The target is GTP cyclohydrolase from Mycolicibacterium.

Target sequence, possibly one domain of the protein: MHHVLTITYTQPIEVVDQTRPAHIDWVKAQIDAGKLLLAGRQETGAGGILVTSDIEPADVEAMIATDPYLLAGVAEYDRVGFNAGLRGPGL

Starting nanobody, numbered sequentially along the chain: EVQLVESGGGLVQPGGSLRLSCAASGRDIKLANWGWFRQAPGKGRELVASIDYIGDSTYYPDSVEGRFTISRDNAKRMVYLQMNSLRAEDTAVYYCAATERVRPLKFQPYWGQGTQVTVSS

Predicted complex (target, then binder):
Amino acid sequence: MHHVLTITYTQPIEVVDQTRPAHIDWVKAQIDAGKLLLAGRQETGAGGILVTSDIEPADVEAMIATDPYLLAGVAEYDRVGFNAGLRGPGL
Amino acid sequence: EVQLVESGGGLVQPGGSLRLSCAASGRDIKLANWGWFRQAPGKGRELVASIDYIGDSTYYPDSVEGRFTISRDNAKRMVYLQMNSLRAEDTAVYYCAATERVRPLKFQPYWGQGTQVTVSS
């Protein structure tokens, strides 16, 4: 199952920015480990979006538990899981 | 109730070393992630080290990489920060933090009260 993860900031952007470098490094590590396909900022500036590879809901839980944003208390996650019945090239 | 208490702060000379400790007390629950933050006067809190509960994966920003080491002892519910080659800019209040999973996708951070580290000639 693939997952769309919505990150919503719960603190002012100035506070979030103190942890953002750590979060970006963490995201890169998850991509390198094959857990994430895409990551980016919401166009509104209110948070981020992560799209996972085909992983179990428990693997999503374990992954986000190590996100520096959660340790800093500056963001929260929401998840929508889906089965990829149709795929673009390279996905 | 989970409480985090830091210790080991103090005054140290530039180039010196210091080891901070953080003890968790209260409810006997597994914490999902641990970290150390610091806050210098007039600045925001900066994450300087983190370690996950299970994978022993660590993070350090460039400002402390190679000088600071986080470690943990799950049996004692302790986390440590070894600080070597200390510089004046490391002067700050250092806070221990950890997270608890309270529901699926819901994590609660806990913070200690802080311990002062002063690096001065």

All the structures here are models, and each effect on binding comes from computation rather than experiment.

The first design, Asn33Gln + Thr99Met, gives a large predicted loss. In the parent, Asn33 in CDR1 and Thr99 in CDR3 both lie against the target's helical Leu71, and Thr99 also reaches Leu70. The longer side chains may crowd this patch, but the mutant cannot be placed reliably enough to tell.

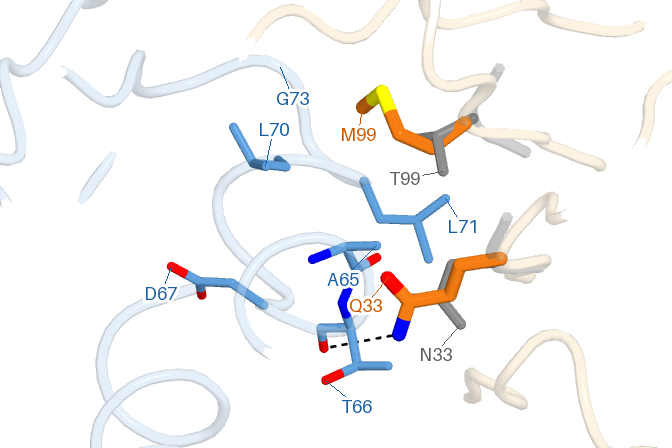
Asn33Gln + Thr99Met near target Leu70 and Leu71, with old side chains in gray, new ones in orange and target residues in blue. Each close-up shows one of several predicted models, with close polar atoms joined by dashes; the text goes by what most predictions agree on, which may be fewer bonds.

Arg103His + Phe107Ser, both in CDR3, is predicted to impair binding severely. Arg103 only grazes the target's Glu61, whereas Phe107 covers its Ile64, Ala65 and Leu70. No dependable complex emerges, and trading that ring for a small polar serine is the likelier cause.

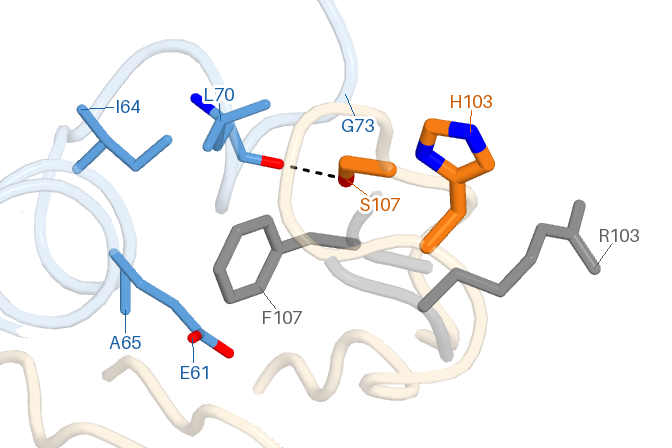
Arg103His + Phe107Ser with target Glu61, Ile64, Ala65 and Leu70.

With Ser50Gly + Thr99Arg + Leu105Arg, the modelled interface deteriorates sharply. Ser50 in CDR2 makes little contact, but Leu105 in CDR3 rests against target Glu61, Ile64 and Arg79. The mutant's position is uncertain. Plausibly, one arginine brings charge onto the target's leucines while the other is repelled by Arg79.

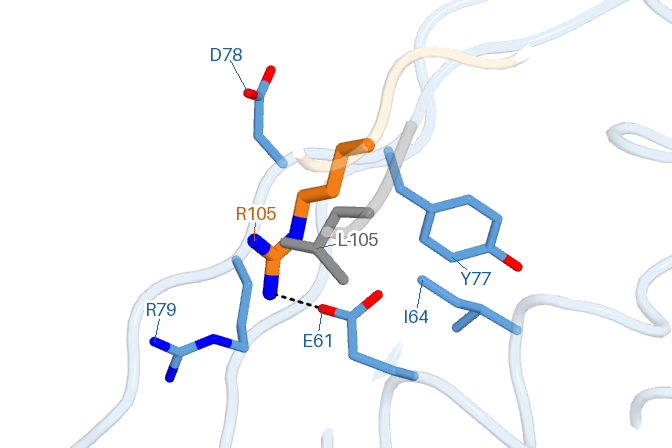
Leu105Arg among target Glu61, Ile64 and Arg79.

Asn33Lys + Ala98Phe + Arg103Phe is computed to be unfavorable. Lys33 leaves the target's Leu71 and hydrogen-bonds to the backbone of its Thr66, while the binder's Leu105 loses target Ile64. Both new CDR3 phenylalanines stay peripheral, so they seem to add hydrophobic bulk without burying much of it.

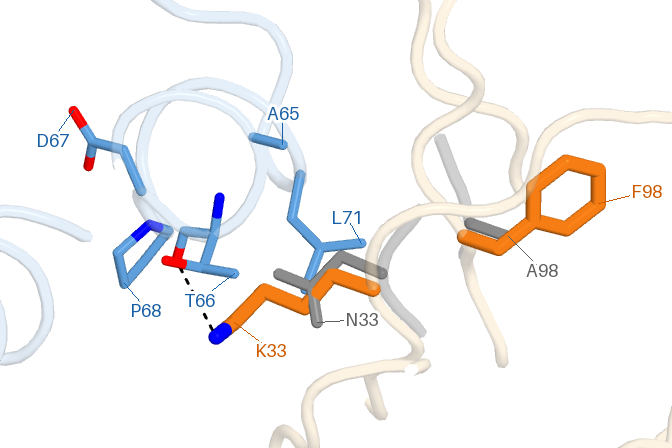
Asn33Lys + Ala98Phe near target Thr66 and Leu71.

Lys106Arg + Pro109Thr, in CDR3, brings a predicted gain. Lys106 merely brushes the target's Glu76, but arginine engages that strand, forming a salt bridge with Asp78 and a hydrogen bond to the Tyr77 backbone. Thr109 exchanges proline's contact with target Gly73 for a hydrogen bond to the Leu70 backbone, and the binder's Leu105 shifts from Ile64 toward Asp78. Either new polar anchor could be responsible, and both are carried forward in the new parent.

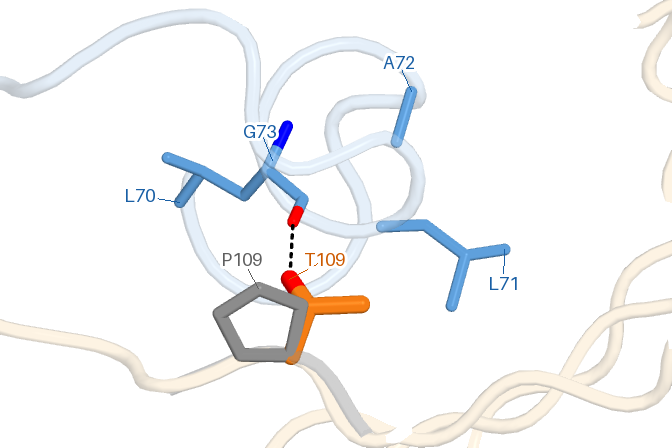
Pro109Thr beside target Leu70, Leu71, Ala72 and Gly73.

Predicted binding is greatly reduced by Arg101Leu + Pro104Gly. Both CDR3 residues only skim the target's Glu61 in this parent. Leu101 comes closer but cannot complement its charge, and glycine probably loosens the loop. Consistent with that, the binder's Leu105 loses its backbone hydrogen bond to Glu61 and its contact with Asp78, although it regains Ile64.

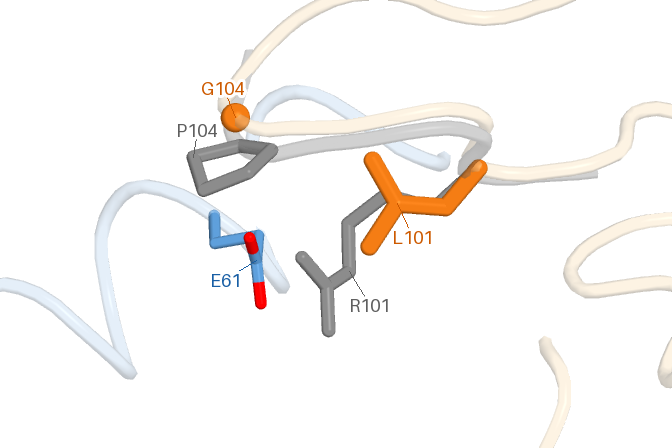
Arg101Leu + Pro104Gly around target Glu61.

Trp34Met + Asp52Asn produces a predicted loss. Before and after, residue 34 in CDR1 hardly reaches the target's Leu71, and residue 52 in CDR2 hardly reaches its Thr66. A backbone hydrogen bond between framework Arg45 and target Gln18 disappears, but the local contacts offer no explanation.

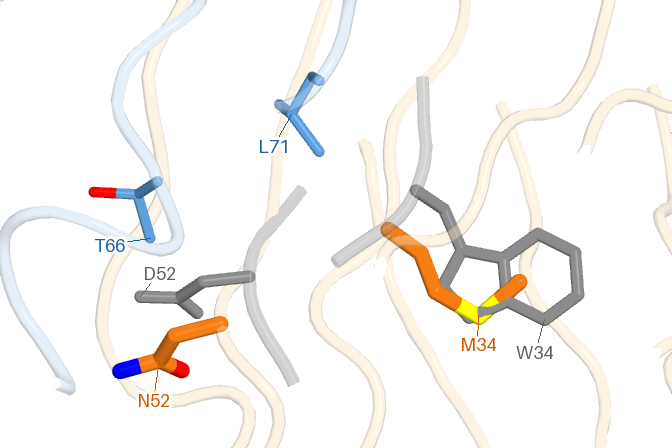
Trp34Met + Asp52Asn with target Thr66 and Leu71.

For Leu105Phe + Phe107Tyr, predicted binding is essentially unchanged. Tyr107 keeps the ring on target Ile64, Ala65 and Leu70 and adds a hydrogen bond to Glu61. Phe105 retains the backbone bond to Glu61 but trades target Asp78 for Ile64, and the binder's Ala97 loses Leu71. These changes may cancel, and the parent stays.

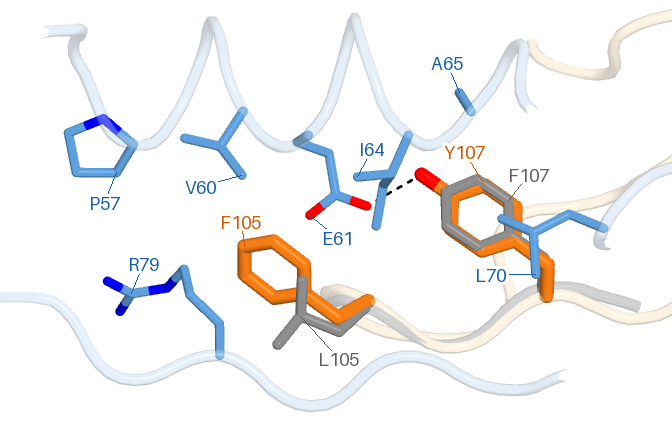
Leu105Phe + Phe107Tyr against target Glu61, Ile64, Leu70 and Arg79.

The modelled interface improves with Trp34Met + Phe107Tyr. Tyr107 again hydrogen-bonds to the target's Glu61 without giving up its hydrophobic seat, and the binder's Arg101 moves against Glu61 as Leu105 eases away. Met34 remains marginal. Tyrosine suits a nonpolar patch with an acid at its rim, making it the more plausible contributor, though neither mutation is tested alone. This design becomes the parent.

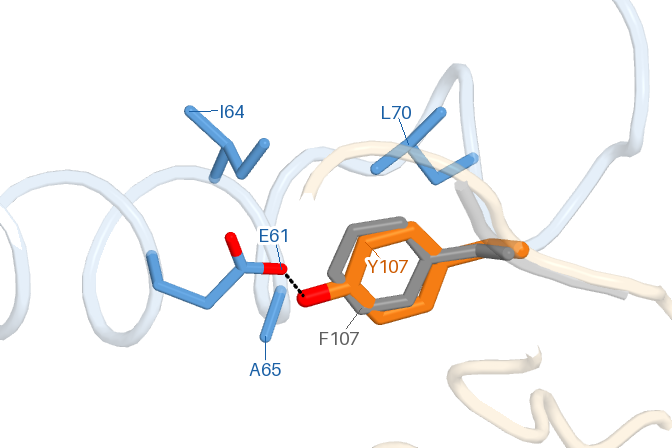
Phe107Tyr with target Glu61, Ile64, Ala65 and Leu70.

Met34Phe + Tyr59Ala is computed to be strongly unfavorable. Tyr59 in CDR2 lies along another target helix, touching Ala22 and Asp25 and hydrogen-bonding to the latter. Alanine holds neither contact. Since Phe34 is as peripheral as the methionine, the missing tyrosine is the natural suspect.

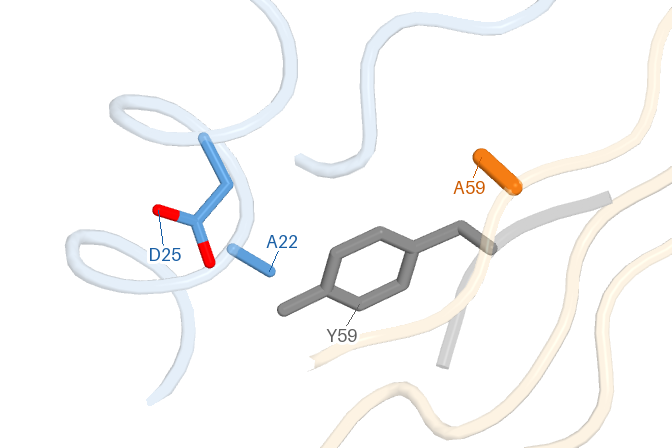
Tyr59Ala opposite target Ala22 and Asp25.

Met34Arg + Thr99Ala is predicted to impair binding. Ala99 still meets the target's Leu71, and Arg34 remains at its fringe. Elsewhere, the binder's Asn33 and Ser50 gain contacts with target Ala65 and Thr66, respectively, while Tyr59 loses Ala22 and its hydrogen bond to Asp25. The binder appears to shift at the expense of that CDR2 anchor.

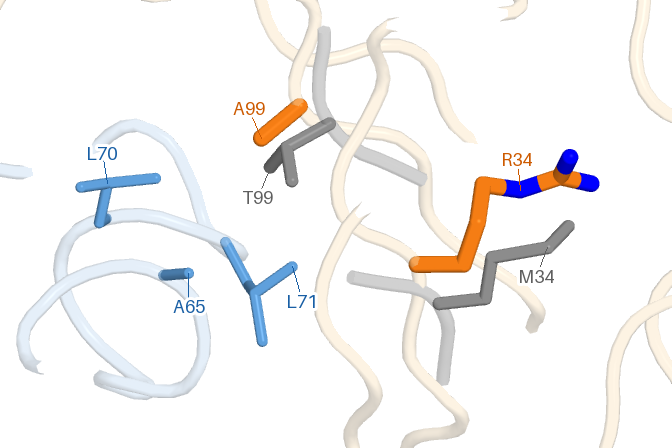
Met34Arg + Thr99Ala near target Ala65, Leu70 and Leu71.

A large predicted loss follows Arg101Pro + Tyr107Gly. The mutations remove Arg101's salt bridge and Tyr107's hydrogen bond to the target's Glu61, along with the ring covering Ile64, Ala65 and Leu70. Proline and glycine may also reshape CDR3, and the model finds no convincing way to dock it.

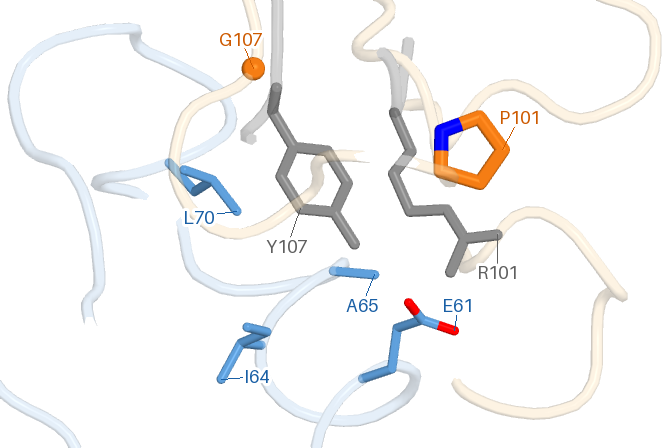
Arg101Pro + Tyr107Gly with target Glu61, Ile64, Ala65 and Leu70.

With Arg106His + Tyr107Phe, predicted binding is reduced. The shorter, mostly neutral histidine loses arginine's bonds to target Tyr77 and Asp78. Phe107 preserves the hydrophobic contacts but has no hydroxyl for Glu61. This suggests that the polar links matter, without separating their contributions.

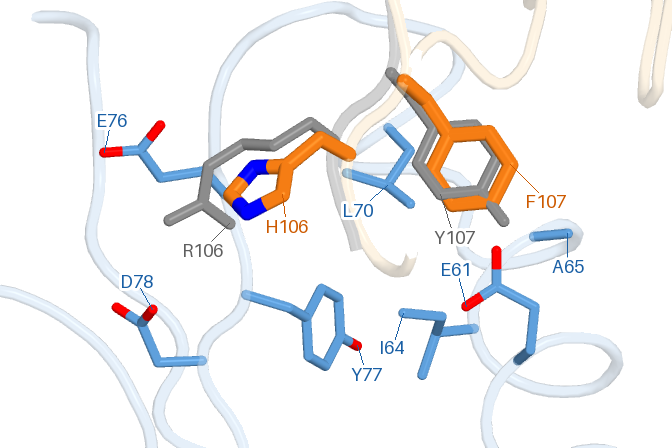
Arg106His + Tyr107Phe near target Glu61, Tyr77 and Asp78.

Ser57Val + Thr99Leu + Gln108Lys is computed to be favorable. Where Thr99 meets only the target's Leu71, leucine spans Ala65, Leu70 and Leu71, and the binder's Thr109 now leans on Leu71 too. Val57 in CDR2 just grazes target Thr66, and position 108 in CDR3 makes no lasting contact either way. Better filling by Leu99 is the simplest reading. Given the earlier methionine design, shape may count as well as hydrophobicity. All three mutations pass into the new parent.

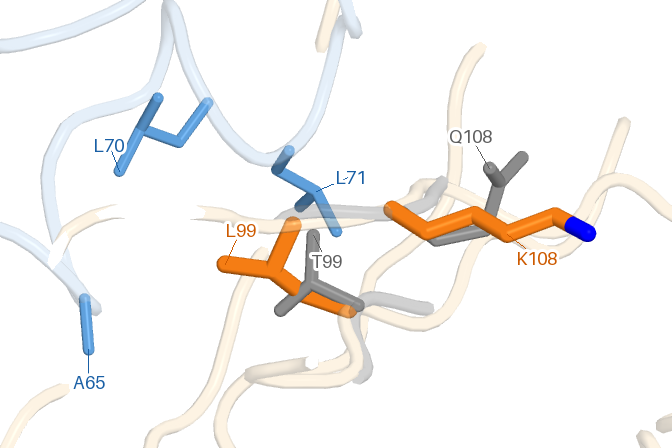
Thr99Leu + Gln108Lys beside target Ala65, Leu70 and Leu71.

The modelled interface deteriorates badly with Pro104Arg + Leu105Ile + Tyr107Arg. In the parent, Pro104 is peripheral, Leu105 lies on target Asp78 and Arg79, and Tyr107 links Glu61 to the hydrophobic patch. The mutant has no trustworthy placement. Arginine at 107 is probably a poor substitute for a ring there, and the other mutations may distort the loop.

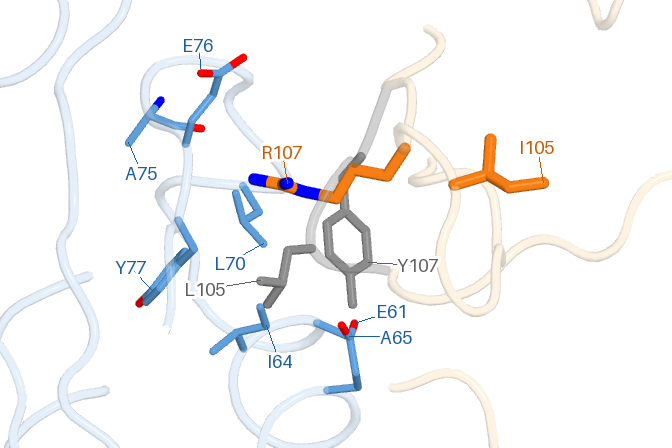
Leu105Ile + Tyr107Arg laid onto the parent's pose, near target Glu61, Ile64 and Leu70.

Val57Tyr + Tyr59Lys leads to a large predicted loss. A bulky ring replaces a valine that scarcely meets the target's Thr66, and lysine replaces the tyrosine on its Ala22 and Asp25. Lysine could in principle pair with Asp25, but the binding mode becomes uncertain, so charge apparently does not rescue this combination.

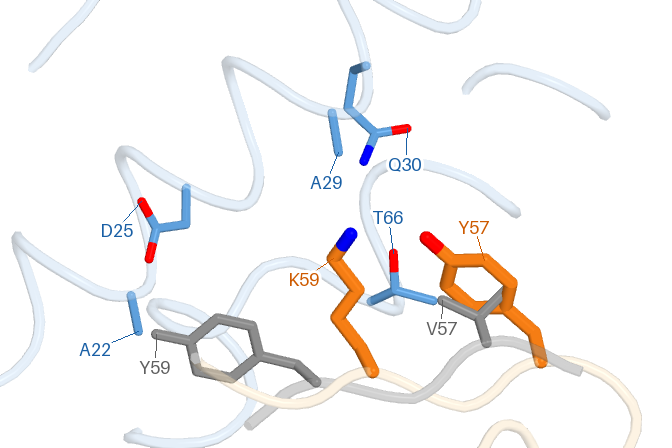
Val57Tyr + Tyr59Lys with target Ala22, Asp25 and Thr66.

Tyr59Leu + Thr109Ile is predicted to impair binding greatly. Leu59 touches target Ala22 and Pro68 but abandons Asp25. Ile109 still meets Leu71 but loses threonine's hydrogen bonds to the backbone of Leu70 and Leu71. The binder's Leu99 and Tyr107 also shed contacts. Both mutations remove a hydroxyl, and hydrophobic contact alone seems unable to compensate.

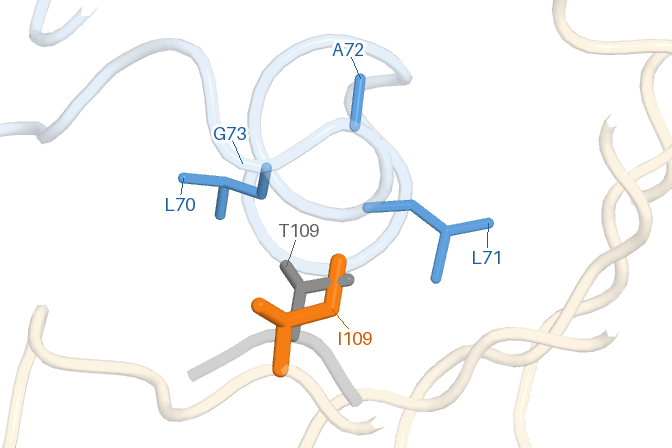
Thr109Ile beside target Leu70, Leu71, Ala72 and Gly73.

The best design overall carries Trp34Met + Ser57Val + Thr99Leu + Lys106Arg + Phe107Tyr + Gln108Lys + Pro109Thr, with a confidently modelled interface and a large predicted gain over the start.

Its sequence: EVQLVESGGGLVQPGGSLRLSCAASGRDIKLANMGWFRQAPGKGRELVASIDYIGDVTYYPDSVEGRFTISRDNAKRMVYLQMNSLRAEDTAVYYCAALERVRPLRYKTYWGQGTQVTVSS

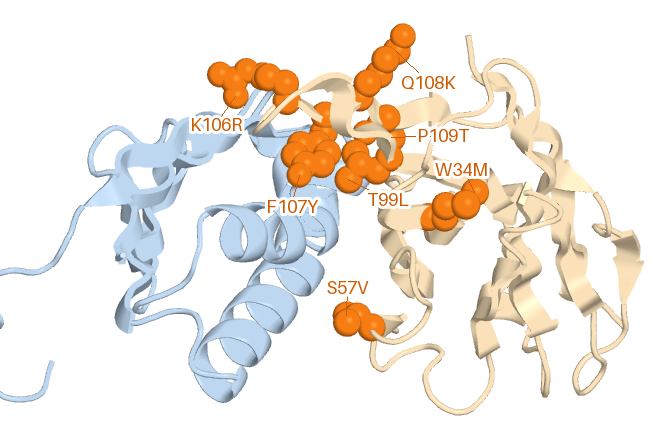
The whole final complex, with the target in pale blue, the binder in pale orange and side chains that differ from the start as orange spheres.

The predictions favor a binder that covers the target's helical patch of Ile64, Ala65, Leu70 and Leu71 with well-fitted nonpolar groups, here Leu99 and the ring of Tyr107. Framework Phe37, Leu47 and Trp111, never varied, extend that cover to target Pro68 and Ala72. Around the patch, the models prefer specific polar partners: Arg101, the Tyr107 hydroxyl and the Leu105 backbone for target Glu61, Arg106 for Tyr77 and Asp78, Thr109 for the Leu70 and Leu71 backbone, and Tyr59 for Asp25.

They argue against replacing Tyr59, putting small or charged residues at binder position 107, introducing arginine at 99 or 105, stripping the polar groups from 101, 106 or 109, and disturbing Pro104. Binder positions 34, 57 and 108 contribute little direct contact. Because every mutation is tested in company, these preferences remain inferences from the predicted complexes.